The target is a sensory transduction regulator from Clostridia.

Target sequence: MDNLEVKKILIEESLRKSQMSQIFDVVSNDKMVFFRSLQQYKNNKLLLGIILDESAYTAITIFFGKVIDESKKDIIIKLINELNGLHNVEKFVLNRNDELLVQVPYVALSQDFNGDIALDLLKTLYHMLTNNAYDKFEDILGESMCNKL

Starting minibinder sequence: SDEAAEETMKVFKEAMADKPEKDQKIVQKIVASLFLAGTDKEIEKMRVAAKRKYGRIEGATLNEVVSIIEEIAKEIGFEPDITLRVLKAMFANQ

Backbone model:
């Protein structure tokens, strides 16, 4: 069983044990596996992801909005820089498509990979976003940041 | 904890066992979304509340079960707006 398949099985087992497999789906090919969950939060749609490949790096990511109003980009970039300076591990990004995301890396080879840790990192990222950081973006962007339902 | 989540999900699975598969999936997705949003302490409170309300959940219609889940969320201190948004999203995808 290759390293990617081992990590996929470990995530599947962690989702099953925590009773969260019902809200995830899986897209995969021979090079990557993408566990994803679309979660409603306020009037917004958040896309949660655990992204695996053959490398030691697992990406834990939440896409949580977008910036439509060009006049708000400079203020948002300053907020992102402030938040990234406060958070040692979590990274906020405004990507090239003007999408807002936050991510955490999980570094482990398959023999050291722990699906419960990967899932706990995702839950922790979701809680930090929804309990703290989201409102800071919403205060600037309003409902224009929201992804359509 | 995984044990509290498993016990909570079991209550709803047993109560919905004779319902259409579509309705079972809706309830399971709602409950699983609350496990994502909840802390370990909140999930433990969900376990206690679900067991206490088992008699009302057993034999209830889909809408009645959803209302009971909303009551549980309010009792344990979930933001009502978050719980309502989860429920609306689950129904909107039908």
């Amino acid at each position: 069983m290759d390293n990617l398949e081992v990590k996929k099985i470990l995530i599947e087992e962690s989702l099953r044990k925590s009773q969260m497999s019902q809200i995830f789906d899986v897209v995969s090919n021979d090079k990557m596996v993408f566990f994803r969950s679309l979660q409603q939060y306020k009037n917004n749609k958040l896309l949660l992801g655990i992204i695996l490949d053959e490398s030691a790096y697992t990406a834990i990511t939440i896409f949580f909005g977008k910036v439509i109003d060009e006049s708000k980009k400079d203020i948002i970039i300053k907020l992102i820089n402030e938040l990234n300076g406060l958070h040692n591990v979590e990274k906020f990004v405004l990507n090239r498509n003007d999408e807002l995301l936050v991510q955490v890396p999980y570094v482990a080879l398959s023999q050291d990979f722990n699906g419960d840790i990967a899932l706990d990192l995702l839950k922790t990222l979701y809680h930090m976003l929804t309990n703290n950081a989201y409102d800071k973006f919403e205060d600037i962007l309003g409902e224009s940041m929201c992804n359509k339902l | 904890s995984d044990e509290a989540a498993e016990e909570t999900m079991k209550v709803f699975k047993e109560a919905m066992a004779d319902k259409p598969e579509k309705d079972q999936k809706i309830v399971q997705k709602i409950v699983a979304s609350l496990f994502l949003a909840g802390t370990d302490k909140e999930i433990e409170k969900m376990r206690v509340a679900a067991k206490r309300k088992y008699g009302r959940i057993e034999g209830a219609t889909l809408n009645e079960v959803v209302s009971i889940i909303e009551e549980i969320a309010k009792e344990i201190g979930f933001e009502p707006d978050i719980t309502l948004r989860v429920l609306k999203a689950m129904f909107a995808n039908q």

All structures and binding outcomes described here were predicted by computation, and none was measured.

## Mutant 1: I43G+R85H

I43G+R85H pushed predicted binding sharply downward. In the binder, Ile43 of helix 3 had grazed the target's Lys123, and Arg85 of helix 5 had rested against its Lys42. The mutant had no reliable bound pose. Glycine may have destabilized helix 3, or histidine may have lacked arginine's reach, but their effects could not be separated. The starting sequence remained the working design.

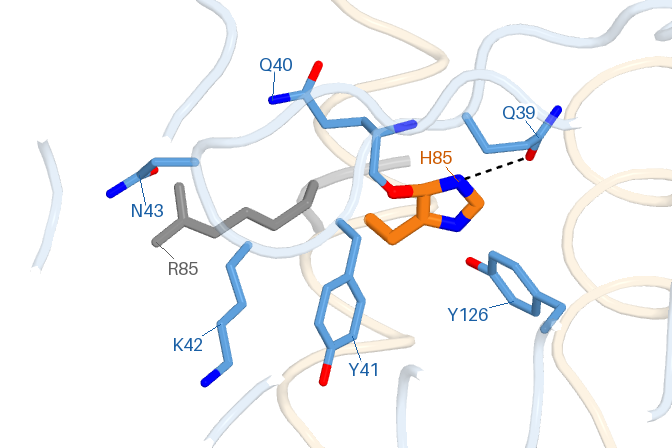
R85H near target Gln39 to Asn43 and Tyr126, with the old side chain gray, the new one orange and target residues blue. Each close-up shows one of several predicted models, with close polar atoms joined by dashes; the text counts only contacts that most of the models share.

## Mutant 2: A32R+A37V

The A32R+A37V pair severely compromised predicted affinity and was dropped. Both alanines lay in binder helix 2, where Ala32 touched target Ile23 and the Ala37 backbone hydrogen-bonded to target His127. No convincing complex emerged, suggesting that at least one of these positions had no room for a larger side chain.

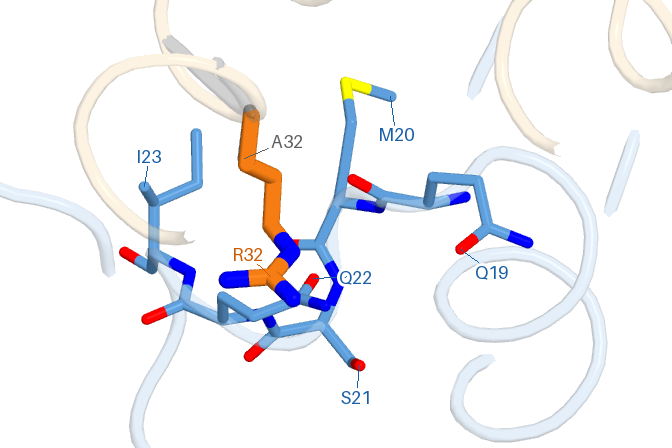
A32R, laid onto the earlier design's pose, beside target Gln19 to Ile23.

## Mutant 3: D18G

Calculations indicated that D18G was roughly neutral toward complex formation. This binder loop position made no lasting target contact as either aspartate or glycine, which probably explains why losing the charge mattered little. The working design kept Asp18.

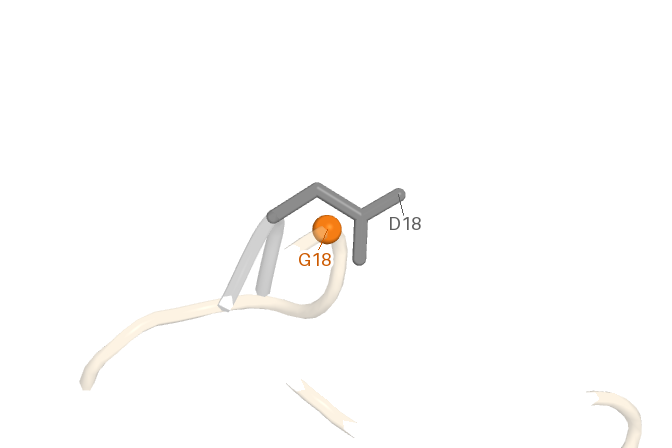
D18G, with no target residue near enough to be drawn.

## Mutant 4: A32M

With A32M installed, the design was predicted to be a far inferior binder. Binder Ala32 had sat against target Ile23, and replacing it alone was enough to leave no dependable pose. Methionine is hydrophobic and might seem a natural partner for isoleucine, so size was the likelier problem, as it may have been with arginine. Alanine stayed.

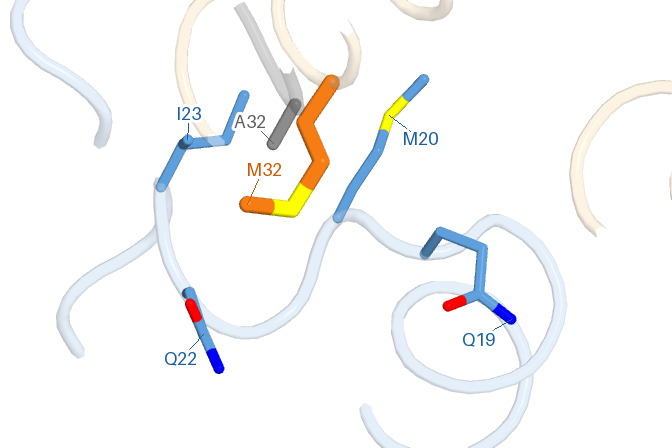
A32M among target Gln19, Met20, Gln22 and Ile23.

## Mutant 5: S33L

With S33L, the binder was expected to hold the target less avidly. In binder helix 2, Ser33 had hydrogen-bonded to target Gln39. Leucine leaned on target Ile23 instead, while binder Lys29 picked up target Gln22. The added packing apparently did not repay the loss of the hydroxyl's bond, and serine was retained.

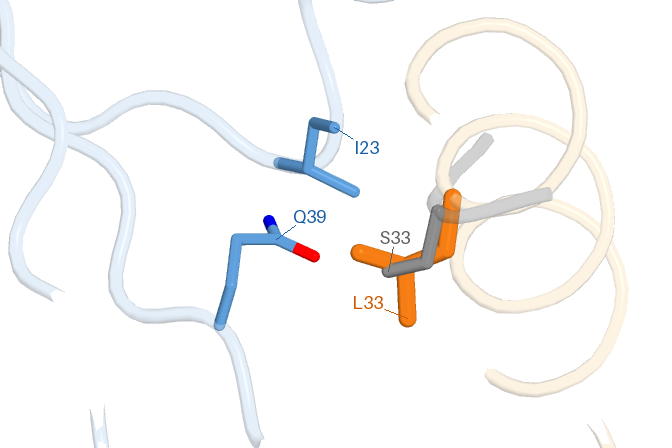
S33L with target Ile23 and Gln39.

## Mutant 6: K13Q+K29L

Checked in silico, K13Q+K29L looked like a downgrade and was set aside. Lys13 of binder helix 1 had brushed target Gln19 and Gln22, whereas glutamine made no stable contact. In helix 2, Leu29 kept the lysine's contact with target Ile23 and added Gln22, but binder Ala32 lost its hold on Ile23. The helix may have sat less snugly, though neither mutation was tested alone.

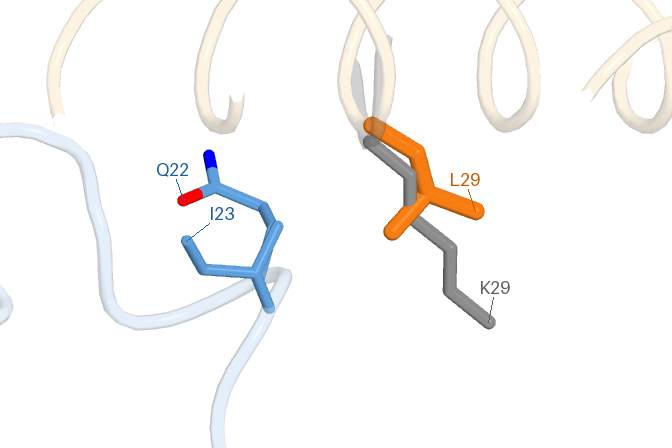
K29L with target Gln22 and Ile23.

## Mutant 7: P80V

P80V drove predicted binding strongly upward, and this mutant became the working design. Pro80, in the binder loop before helix 5, had made no consistent target contact, but valine settled against target Tyr41. Its branched hydrocarbon suits an aromatic face, and removing the proline ring may also have freed the loop to fit better.

The effects spread. Binder Asp81 gained contact with target Tyr41, binder Ala37 with target Tyr126, and binder Lys29 with target Gln22. In exchange, binder Leu36 gave up target Tyr126 and its backbone hydrogen bond to His127, and binder Arg85 left target Lys42. Together these changes suggested that the binder had reseated itself.

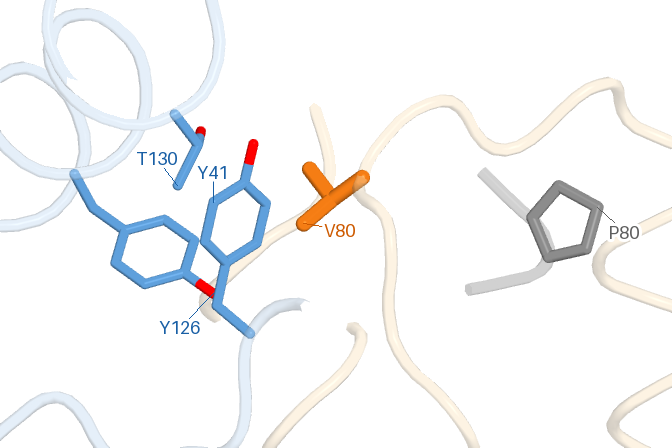
P80V, with the old binder laid onto the new pose, near target Tyr41, Tyr126 and Thr130.

## Mutant 8: I82L+L87S

The I82L+L87S mutations greatly weakened computed affinity and were discarded. In the binder, loop residue Ile82 had lightly touched target Gln40 and Tyr126, and Leu87 of helix 5 had lain against that same glutamine. Neither replacement held a contact.

The binder's Val80, Ala37 and Lys29 also lost target Tyr41, Tyr126 and Ile23, respectively, while its Leu36 recovered the contacts with target Tyr126 and His127. Altered branching at 82 or a small polar residue at 87 seemed to undo much of the new seating.

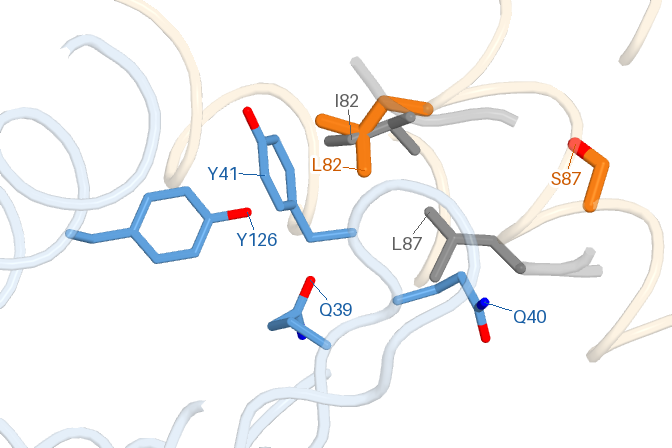
I82L+L87S with target Gln39, Gln40, Tyr41 and Tyr126.

## Mutant 9: A5M+F35H

Calculations indicated that A5M+F35H strongly disfavored complex formation, so neither mutation was kept. In binder helix 1, Met5 preserved alanine's contact with target Gln19 and added Ser18. In helix 2, His35 retained phenylalanine's packing against target Gln19 and Met20 and its backbone bond to Lys123, and it added a hydrogen bond to the Gln19 backbone.

However, binder Glu6, Lys29 and Ala37 parted from target Gln19, Ile23 and Tyr126, respectively. Methionine's bulk or histidine's polarity may have cost more than the local gains were worth.

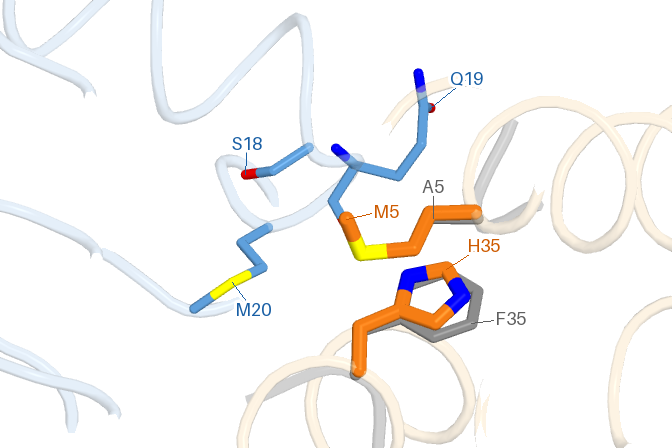
A5M+F35H with target Ser18, Gln19 and Met20.

## Mutant 10: F35V+L36K

Carrying F35V+L36K, the design was modelled as a much poorer binder and went no further. Binder Phe35 had covered target Gln19 and Met20, while its neighbor Leu36 had nestled among target Met20, Ile23, Gln39 and Leu48. The mutant could not be placed on the target with confidence. Losing the aromatic ring and putting a charge into a largely hydrophobic pocket were both plausible causes.

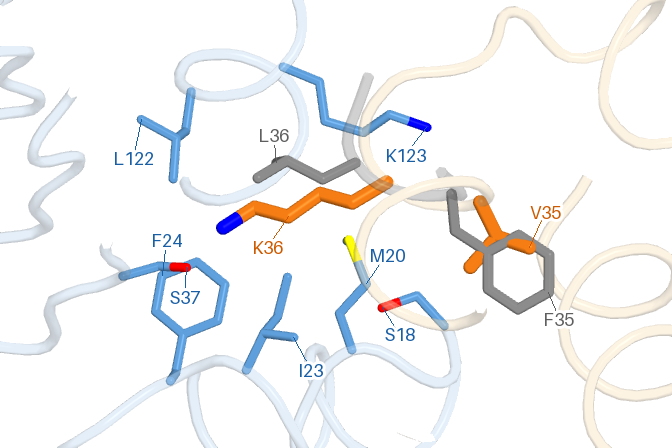
F35V+L36K, laid onto the earlier design's pose, with target residues including Met20, Ile23, Phe24 and Lys123.

## Mutant 11: T39V+I82H

With T39V+I82H, the binder was predicted to grip the target far less avidly, and the pair was rejected. Binder loop position 39 skimmed target His127 as either threonine or valine, but His82 lost isoleucine's light contacts with target Gln40 and Tyr126. Binder Val80 and Asp81 both left target Tyr41, and binder Ala37 left Tyr126. Ile82 may help to shape its loop, although it was never mutated alone.

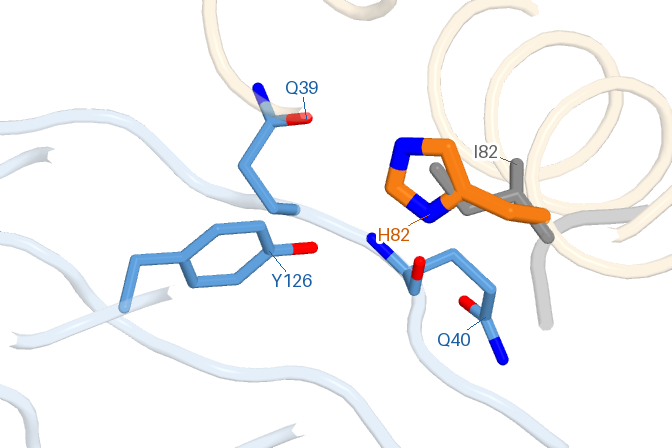
I82H with target Gln39, Gln40 and Tyr126.

## Mutant 12: L36R+I43K

In silico, L36R+I43K looked like a major downgrade and was not adopted. Binder Leu36 had filled the pocket by target Met20, Ile23 and Leu48, and binder Ile43 had just reached target Lys123. No credible pose remained. Arginine would bring charge into that pocket, and lysine at 43 might repel Lys123, so either could have been responsible.

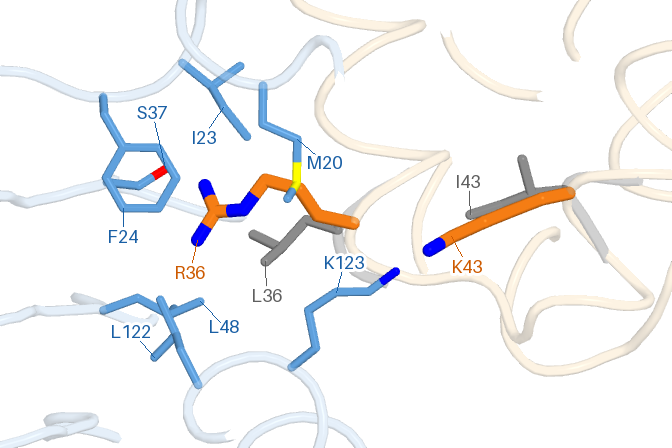
L36R+I43K, laid onto the earlier design's pose, with target residues including Met20, Ile23, Leu48 and Lys123.

## Mutant 13: L36T+D81Q

L36T+D81Q sent predicted binding steeply downward, leaving the working design unchanged. Binder Asp81 had lain against target Tyr41 and Lys42, sharing a backbone-to-backbone hydrogen bond with the latter. The mutant gave no trustworthy complex. Glutamine could in principle keep that bond, whereas threonine is smaller and more polar than leucine and may have filled the Leu36 pocket poorly. The pairing left the cause unresolved.

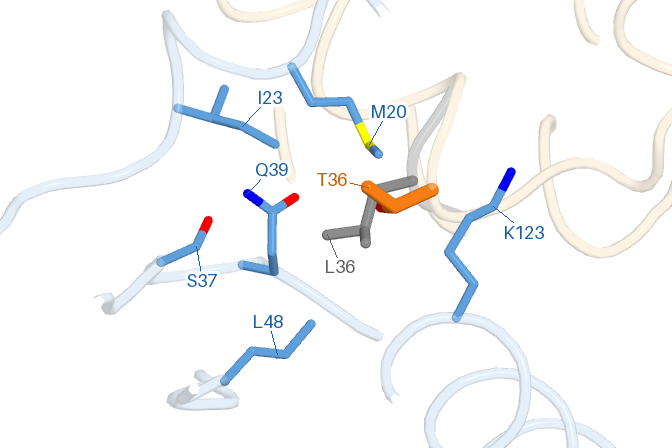
L36T, laid onto the earlier design's pose, with target residues including Met20, Ile23, Gln39 and Leu48.

## Mutant 14: K41E

The K41E mutation compromised predicted affinity, and lysine was kept. Neither residue at this position in binder helix 3 held a target contact. Even so, binder Ala37 and Val80 lost target Tyr126 and Tyr41, respectively, and binder Thr83 lost a backbone hydrogen bond to target Gln40, while binder Leu36 regained its bond to target His127. Direct contacts did not explain why the charge reversal had these effects.

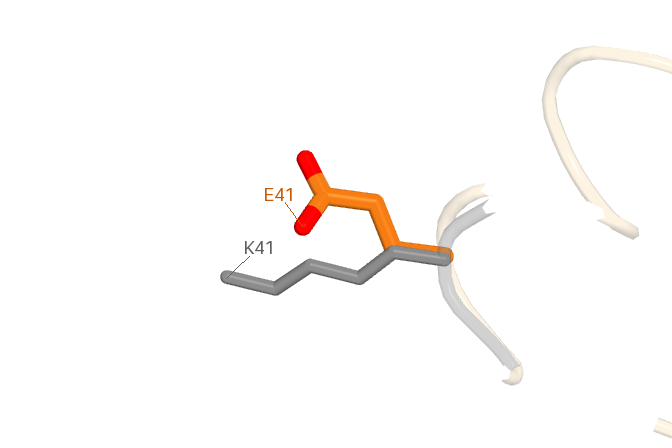
K41E, with no target residue near enough to be drawn.

## Mutant 15: V86N+L87E

By calculation, V86N+L87E disfavored complex formation, and it was left behind. In binder helix 5, both original residues had pressed against target Gln40, with Val86 also reaching target Leu149. Their polar replacements held neither partner. Binder Val80 and Asp81 came away from target Tyr41, and binder Leu36 replaced Ala37 against target Tyr126. This face of helix 5 appeared to need nonpolar side chains.

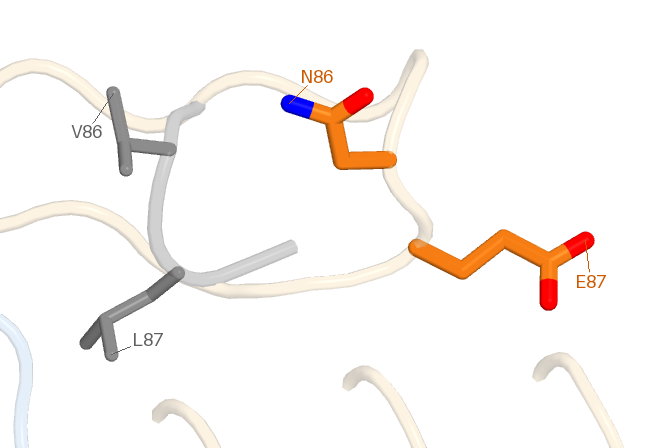
V86N+L87E, with the old binder laid onto the new pose and no target residue near enough to be drawn.

## Mutant 16: I69L+E79K

With I69L+E79K installed, the mutant was predicted to be a superior binder, and both mutations joined P80V in the working design. Position 69 in binder helix 4 had no steady partner on the target before or after. In the loop, Lys79 just reached target Asn131, where glutamate had made no lasting contact, and binder Val86 lost target Leu149. These small changes hardly explained the gain, which might have come from altered charge or from packing within the binder.

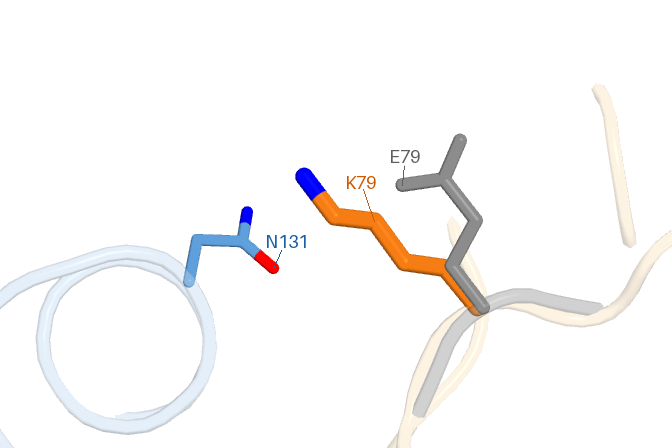
E79K with target Asn131.

## Mutant 17: L87E

With L87E alone, the binder was expected to engage the target much less avidly, so leucine stayed. Glutamate lost the helix 5 contact with target Gln40. Binder Asp81 lost both its packing against target Tyr41 and its backbone bond to Lys42, and binder Leu36 again took over target Tyr126 from Ala37. Together with the earlier mutants carrying serine or glutamate here, this suggested that hydrophobic Leu87 helps hold the neighboring loop against the target.

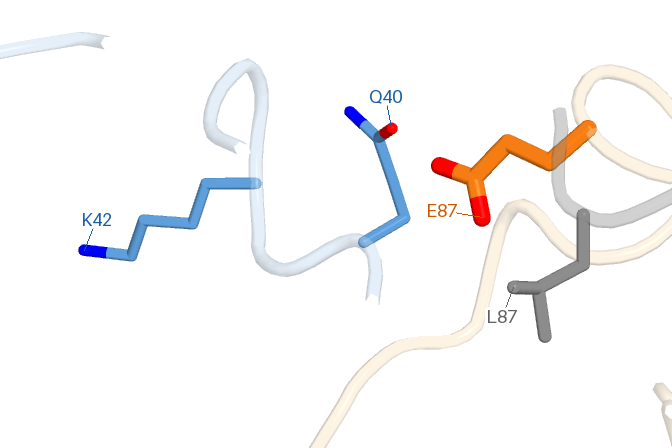
L87E with target Gln40 and Lys42.

## Mutant 18: D2P

Checked in silico, D2P looked like a wash and was not carried forward. Asp2, at the start of binder helix 1, had rested on target Lys17, which proline only grazed. That contact probably contributed little, and proline is usually tolerated in the first turn of a helix.

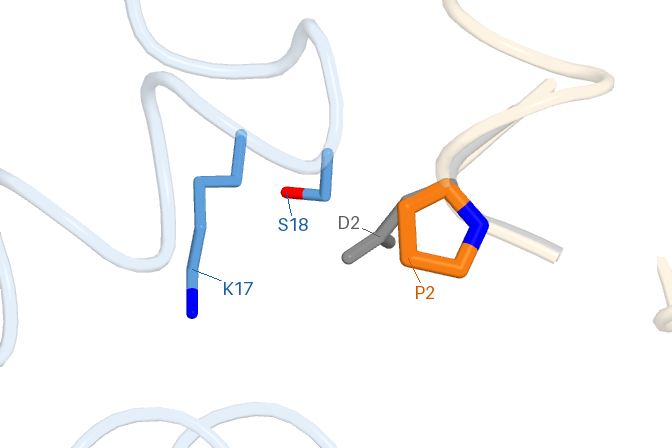
D2P with target Lys17 and Ser18.

## What the target wants from a binder

The best design combined I69L+E79K+P80V and was predicted to bind far better than the starting sequence, with a confidently modelled interface.

Final sequence: SDEAAEETMKVFKEAMADKPEKDQKIVQKIVASLFLAGTDKEIEKMRVAAKRKYGRIEGATLNEVVSILEEIAKEIGFKVDITLRVLKAMFANQ

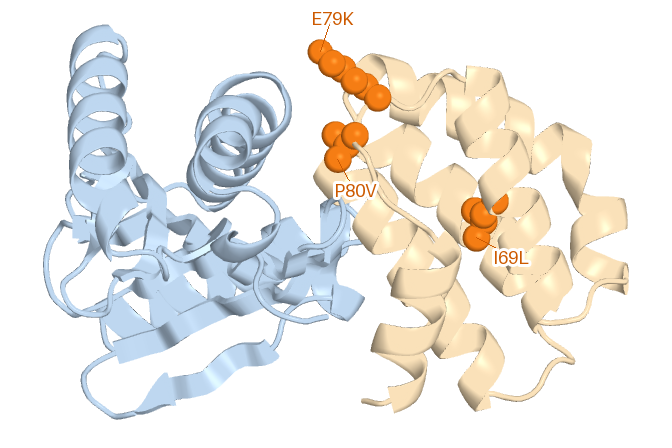
The whole final complex, with the target pale blue, the binder pale orange and the side chains changed by I69L+E79K+P80V as orange spheres.

The predictions favored two main anchors. The first was binder helix 2, with hydrophobic Leu36 among target Met20, Ile23, Gln39 and Leu48, and aromatic Phe35 over target Gln19 and Met20. Around them, the preferred binder residues were a small alanine at 32, a hydrogen-bonding serine at 33, and an alanine at 37 against target Tyr126 and His127. The evidence for positions 35, 36 and 37 came only from paired mutations. Helix 1 added contacts with target Lys17 and Gln19.

The second anchor was the binder loop leading into helix 5. Here the predictions favored compact, nonpolar Val80 against target Tyr41, Tyr126 and Thr130, with backbone hydrogen bonds from binder Asp81 and Thr83 to target Lys42 and Gln40, respectively. The hydrophobic face of helix 5 continued the interface, with Val86 and Leu87 on target Gln40, Met90 on target Gln39 and Phe91 on target Ile23. Binder Leu69 and Lys79 were favored as a pair.

In the binder, the predictions argued against bulk at 32, leucine at 33, proline at 80 and glutamate at 41 or 87. Less directly, they discouraged charged or polar residues at 36 and replacement of Phe35 or Ile82. Overall, they favored keeping both anchors seated over adding contacts at any one position.